# Editing a helical minibinder against a DUF1320 protein

Target, a DUF1320 domain-containing protein from the Bacteroidota/Chlorobiota group: MYTNLNEILLEFSPEELARITGDPSGVTIDQNRVQYAIDNAKDVIDSFLRSRYPTPFDVVPSLVNFIARELAIANLYEYYNHNGFLPPTIAKRKSYAMYLLRQIQEGNLQLDNIGNFVRPTVVVNKMPENRLFNDDLLDSFVEL

Starting binder, 63 residues: HASAAMSAEIRDALAKFERAQYYVLKEFEKHGGGDAHEIRRRAEDKLLDEFFEEIEAIFKKYQ

The binder laid two helices across the target. Helix 1 ran past target Leu109, Leu63, Phe66 and Arg69 toward Phe133, while helix 2 ran from target Glu15 and Glu16 past Arg93 to Tyr96, Tyr99 and Leu100. All structures and changes in binding were computed, not measured in the lab.

## The nonpolar surface from target Leu109 to Phe66

The first mutant carried p.Ile10Leu in helix 1, where isoleucine had rested against target Leu109 and Ile114. Its engagement with the target likely faded relative to the starting design, which remained the baseline. No reliable pose emerged. Since the two side chains are equal in size, the position of the branch may have mattered.

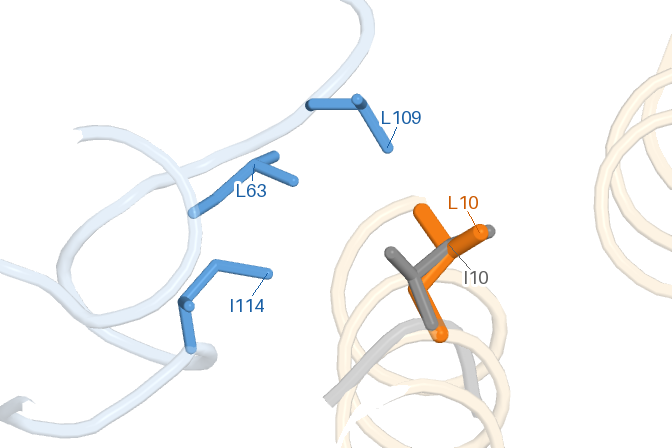
Binder p.Ile10Leu, overlaid on the earlier pose near target Leu63, Leu109 and Ile114, with the old side chain gray, the new one orange and the target blue. The close-ups each come from a single predicted structure, whose polar contacts are dashed; the discussion ignores those that don't recur across predictions.

In helix 2, p.Phe59His replaced a ring lying among target Tyr99, Leu100, Gln103 and Leu109. This mutant was predicted to be a far worse binder than the baseline, and could not be placed with confidence. Histidine is aromatic but smaller and more polar, which probably suited this greasy patch poorly.

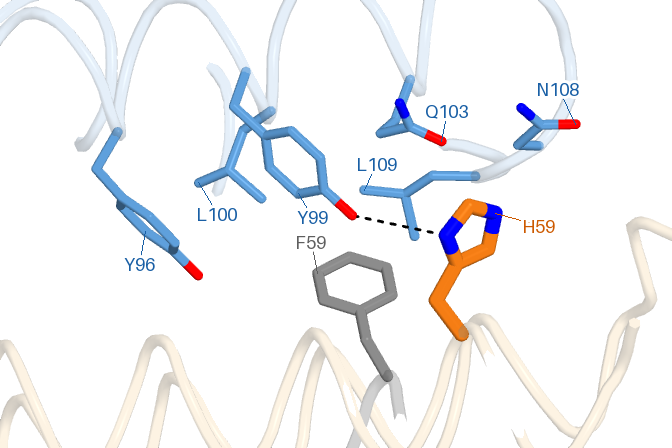
Binder p.Phe59His among target Tyr99, Leu100, Gln103 and Leu109.

Two turns back along that helix, p.Phe52Val changed a residue touching target Phe66, Arg93 and Tyr96. Of the baseline and this mutant, the better predicted binder was the baseline. The new pose was uncertain, but valine may have been too short, and its β-branch is also less favorable in a helix.

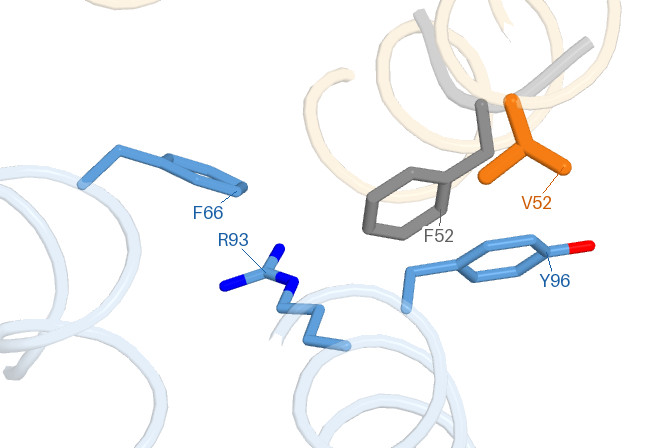
Binder p.Phe52Val beside target Phe66, Arg93 and Tyr96.

The next mutant combined p.Arg11Leu, p.Phe17Gly and p.Phe51Leu. The arginine had leaned on target Ile114, and the phenylalanines had met target Phe66 from helices 1 and 2. Engagement likely fell sharply, and no dependable pose remained. Removing both rings and putting flexible glycine into a helix were plausible costs, but the edits could not be judged separately.

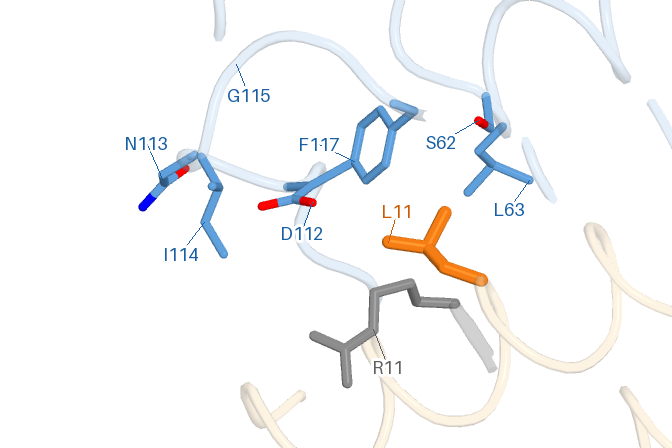
Binder p.Arg11Leu near target Ser62, Asp112 and Ile114.

Another combination joined p.Glu18Gln, p.Phe51Tyr and p.Phe59Met. Binder Glu18, in helix 1, had formed a salt bridge with target Arg69 and touched Phe117, while the two rings had contacted target Phe66 and the Tyr99 patch, respectively. The mutant was modelled as a worse binder than the baseline, with an unresolved placement. The lost charge, the added hydroxyl or the exchange of a ring for a flexible chain could each have contributed.

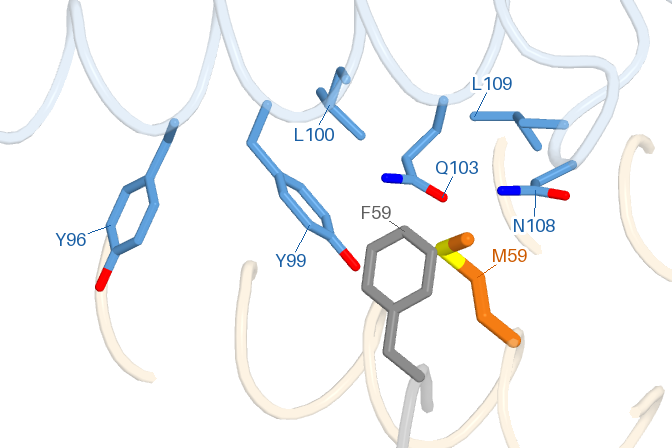
Binder p.Phe59Met facing target Tyr99, Leu100 and Leu109.

## Target Phe133 and the middle of the site

Farther along helix 1, p.Tyr23Asn removed a ring that had lain against target Met127 and Phe133. Between mutant and baseline, neither was clearly the better predicted binder, so tyrosine stayed. Asparagine only grazed target Val142, and in the shifted pose binder Tyr22 and Val24 left target Pro120 and Phe133, respectively. Packing at this edge apparently contributed little.

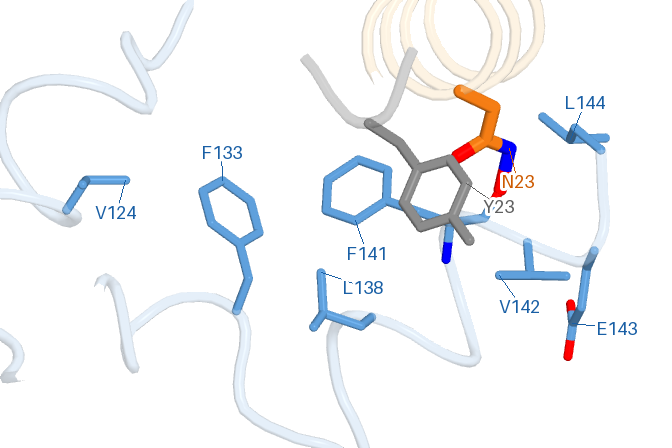
Binder p.Tyr23Asn near target Phe133, Phe141 and Val142.

The edit p.Phe17Ile changed just the helix 1 ring that touched target Phe66. Engagement with the target likely weakened. Isoleucine found no lasting partner, and binder Ser7 lost its hydrogen bond to the backbone of target Gln110. Being nonpolar was apparently not enough here without the reach or flat face of a ring.

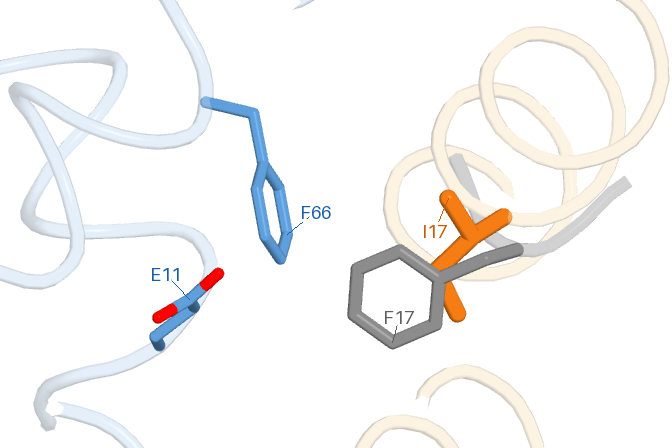
Binder p.Phe17Ile with target Glu11 and Phe66.

Three helix 1 edits came together in p.Leu14Lys, p.Glu18Gly and p.Gln21Ile. Leucine had nestled against target Ser62, Leu63 and Phe66, glutamate had paired with target Arg69, and glutamine had hydrogen-bonded to target Glu11 and Arg69. The mutant was predicted to bind far worse than the baseline and had no trustworthy pose. A charge in a largely nonpolar spot and the loss of polar partners were both possible causes.

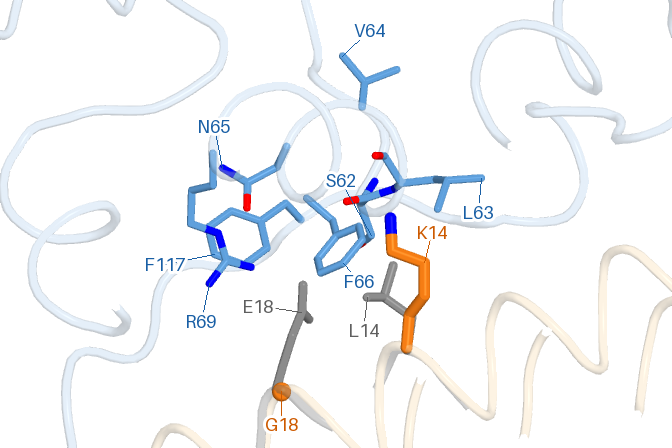
Binder p.Leu14Lys and p.Glu18Gly, overlaid on the earlier pose near target Leu63, Phe66 and Arg69.

On helix 2, p.Ile55Leu moved the branch of a side chain resting on target Tyr96. Of the two designs, the baseline was expected to bind better. Leucine met target Leu100 instead, and the binder shifted. Its Arg11 gained target Asp112, but its Ile10 and Arg11 left target Ile114 and its Gln21 lost the bond to target Arg69. A small change of shape seemed to unsettle the other helix.

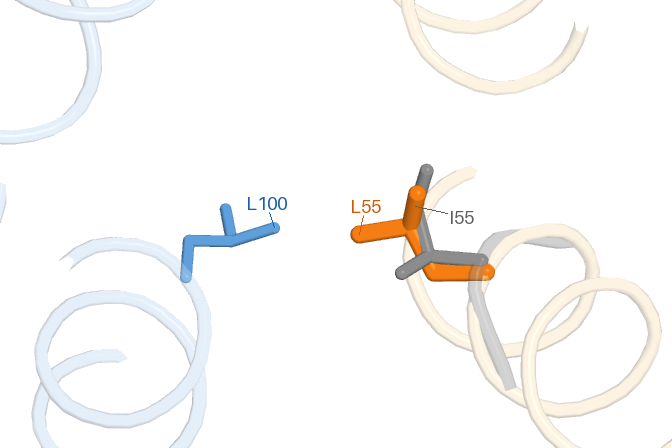
Binder p.Ile55Leu beside target Leu100, with the old binder overlaid on the new pose.

The single edit p.Leu14Ala shortened the side chain seated against target Ser62, Leu63 and Phe66. Engagement likely dropped steeply, and the binder could not be reliably positioned. Because alanine favors helices, lost nonpolar packing was a more plausible explanation than a disrupted helix.

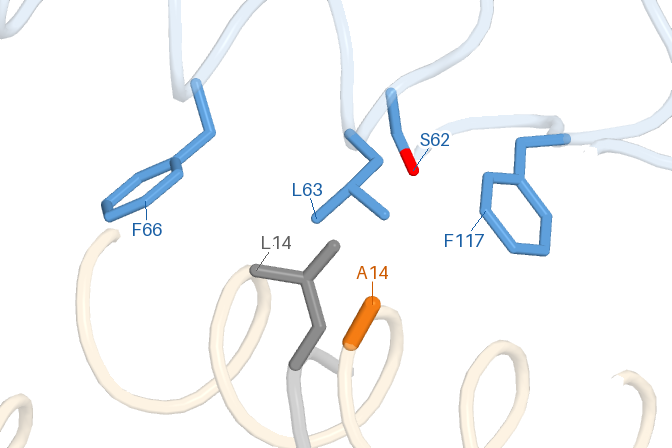
Binder p.Leu14Ala among target Ser62, Leu63, Phe66 and Phe117.

With p.Lys16Tyr, a ring entered a helix 1 position that had made no consistent target contact. This mutant was a worse predicted binder than the baseline. Tyrosine reached target Leu132 and binder Phe52 gained target Leu100, but the shifted pose parted binder Ile10 from target Ile114 and cost binder Gln21 and Glu44 contacts with target Glu11. The new packing may have come at the expense of the existing fit.

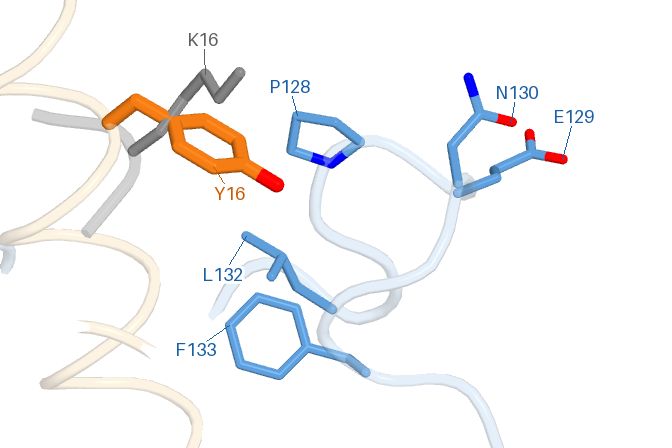
Binder p.Lys16Tyr near target Pro128, Leu132 and Phe133.

## Around target Arg93 and the Gln110 loop

In helix 2, p.Asp45Tyr replaced an aspartate that had formed a salt bridge with target Arg93. Of mutant and baseline, the stronger computed binder was the baseline. Tyrosine merely brushed that arginine. As the pose moved, binder Arg11 paired with target Asp112, but packing on target Ile114 and the bond from binder Gln21 to target Arg69 disappeared. A neutral ring was probably a poor substitute for the negative charge.

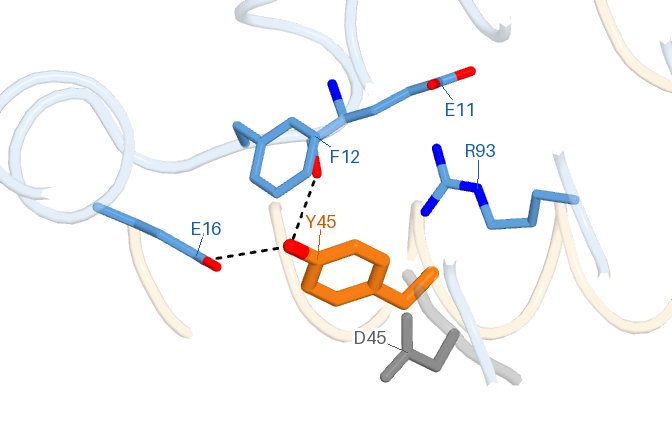
Binder p.Asp45Tyr with target Glu11, Phe12, Glu16 and Arg93.

One turn along, p.Leu48Tyr changed a residue lying against target Phe66 and Arg93. Engagement with the target likely intensified greatly, and this mutant became the baseline. Tyrosine kept both neighbors, reached target Glu70, and hydrogen-bonded to target Glu70 and Arg93. A ring tipped with a hydroxyl plausibly suited this border between nonpolar and charged surface.

The pose also shifted, so the gain need not have been wholly local. Binder Ser7 settled on target Gln110, binder Ile10 traded target Ile114 for Leu63, and binder Arg40 bonded to the backbone of target Glu11. Meanwhile, binder Glu18 left target Phe117 and binder Gln21 lost its bond to target Glu11.

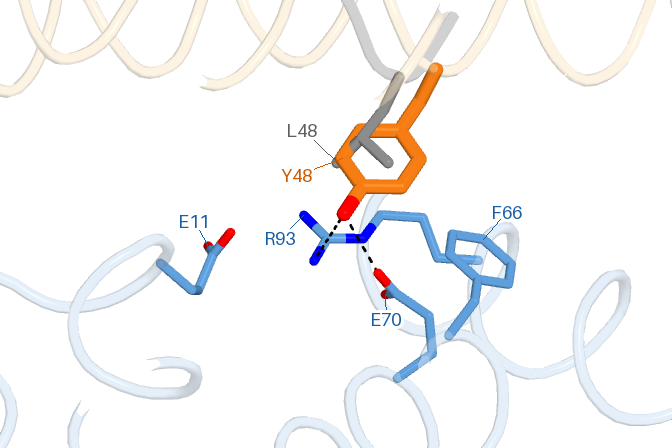
Binder p.Leu48Tyr among target Glu11, Phe66, Glu70 and Arg93.

On this baseline, p.Arg11Ile replaced a helix 1 arginine that now only skimmed target Ser62. The mutant was predicted to be a better binder than the baseline and was carried forward. Isoleucine lay against target Asp112. In the adjusted pose, binder Leu25 met target Leu10, while binder Arg41 lost a salt bridge to target Glu11. A compact side chain may have fitted better than a long, flexible one with little to hold it.

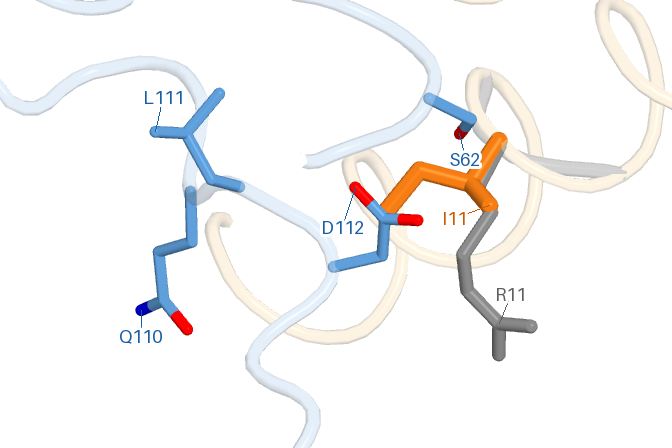
Binder p.Arg11Ile near target Ser62 and Asp112, with the old binder overlaid on the new pose.

The next mutant brought together p.His1Ser, p.Ser3Ile and p.Phe52Leu. The terminal histidine had lacked a steady partner, the helix 1 serine had lightly touched target Gly107, Asn108 and Gln110, and the phenylalanine had contacted target Lys92, Arg93 and Tyr96. Of the two designs, the mutant was the better predicted binder, so all three edits entered the baseline.

Binder Ser1 grazed target Gln110, binder Ile3 packed against that same glutamine, and binder Leu52 retained target Tyr96. With the shift in pose, binder Glu44 and Asp45 gained salt bridges to target Arg93, while binder Tyr48 gave up target Phe66 and Glu70. Better loop packing or charge pairing could have explained the gain, but no single edit could be credited. Leucine, longer than valine and friendlier to helices, was at least tolerated at position 52 in this setting.

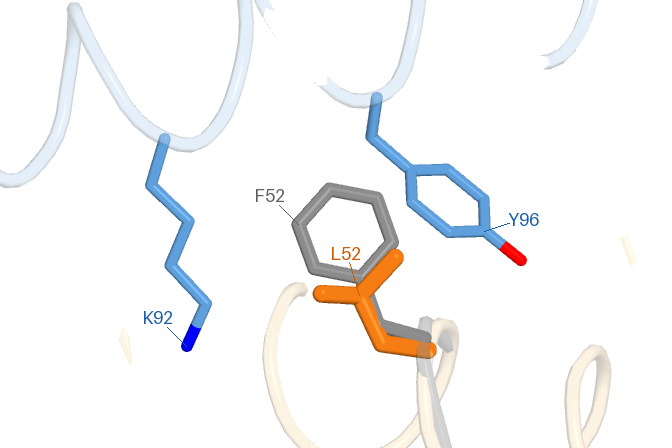
Binder p.Phe52Leu beside target Lys92 and Tyr96, with the old binder overlaid on the new pose.

## Along helix 2 and across to target Leu10

The edit p.Glu50Val removed a helix 2 charge that had no stable target partner in this baseline. Engagement likely remained about steady, and the edit was not kept. Valine made glancing contact with target Leu137, while target Arg93 lost its packing with binder Glu44 and its salt bridge with binder Asp45. The contacts did not explain why those losses cost so little.

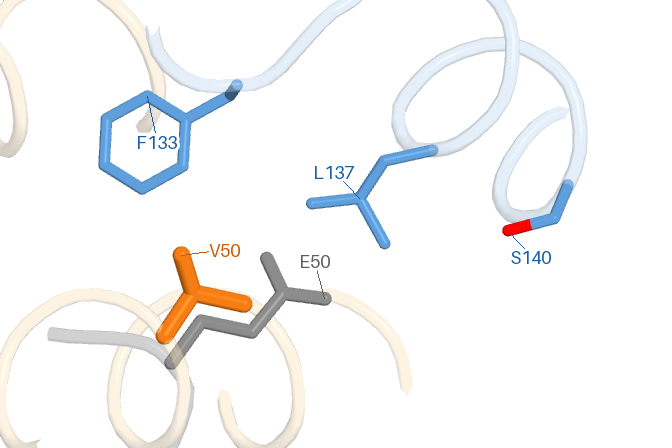
Binder p.Glu50Val near target Phe133, Leu137 and Ser140.

With p.Phe59Ala, the ring resting on target Tyr99 and Leu100 was cut to a methyl group. The mutant was computed to be a far worse binder than the baseline. Alanine held no steady contact, and although binder Tyr48 regained target Phe66 in the altered pose, binder Leu25 left target Leu10 and binder Glu44 left target Arg93. Together with the histidine mutant, this suggested that a large nonpolar ring anchored this end of helix 2.

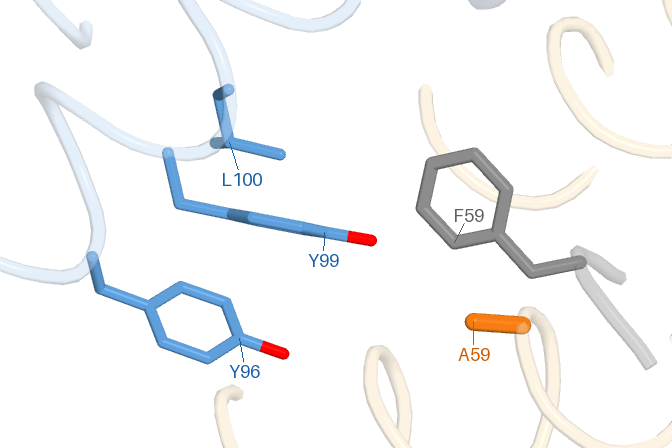
Binder p.Phe59Ala facing target Tyr96, Tyr99 and Leu100.

The edit p.Asp45Leu replaced the aspartate that touched target Thr89 and paired with target Arg93. Of the two designs, the baseline was predicted to bind better. Leucine kept the threonine contact but could form no salt bridge. The binder moved, its Ile39 gaining target Leu144 while its Phe17 and Arg41 lost target Phe66 and Glu16, respectively. As with tyrosine here, the likeliest reading was a preference for a small acidic side chain.

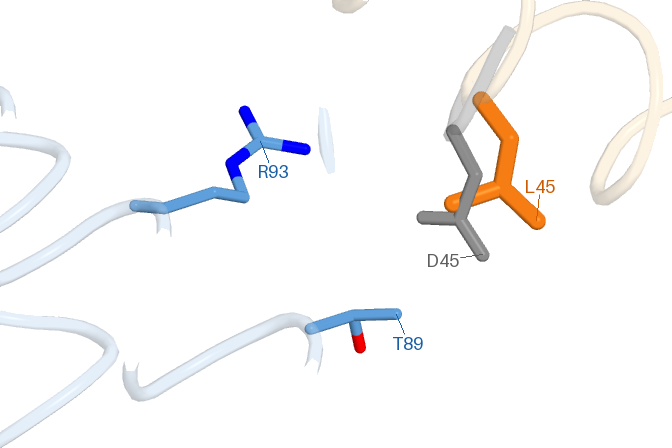
Binder p.Asp45Leu beside target Thr89 and Arg93.

In helix 1, p.Leu25Ile reshaped the side chain lying on target Leu10. Engagement with the target likely faded, and the baseline stood. Isoleucine kept that contact, but the pose shifted. Binder Tyr48 gained target Phe66 as binder Phe17 lost it, and binder Tyr23 and Glu44 no longer packed against target Met127 and Arg93, respectively. Branching closer to the backbone may have changed how the helix sat.

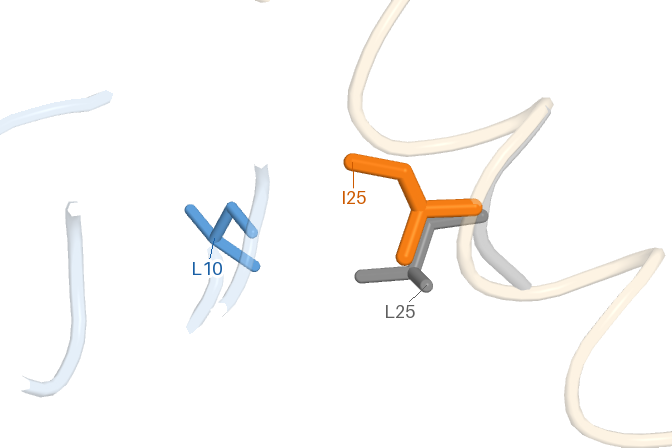
Binder p.Leu25Ile against target Leu10, with the old binder overlaid on the new pose.

## The whole interface

The best design carried p.His1Ser, p.Ser3Ile, p.Arg11Ile, p.Leu48Tyr and p.Phe52Leu. It was predicted to bind far better than the starting design, with a confidently modelled interface.

Final binder: SAIAAMSAEIIDALAKFERAQYYVLKEFEKHGGGDAHEIRRRAEDKLYDEFLEEIEAIFKKYQ

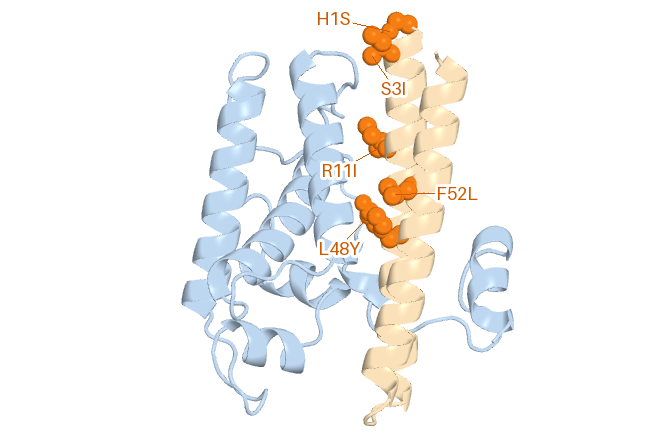
The final complex, with the target pale blue, the binder pale orange and side chains that differ from the start as orange spheres.

The predictions favored a nonpolar core of binder Leu14 and Phe17 around target Phe66, with binder Phe59 on target Tyr99 and Leu100. They preferred tyrosine at binder position 48 and aspartate at 45, both beside target Arg93, and isoleucine at 11 against target Leu63 and Asp112. Binder Ser1, Ile3 and Leu52 were favored as a group, while positions 23 and 50 each tolerated the one replacement tried.

The predictions disfavored shrinking binder Leu14 or Phe59 to alanine, putting a polar ring at 59, cutting 52 to valine, removing the ring at 17, adding one at 16, or replacing the acid at 45 with a bulky neutral residue. Even swaps between leucine and isoleucine at 10, 25 and 55 lowered predicted binding, so this target appeared to want particular side-chain shapes as well as nonpolar surface.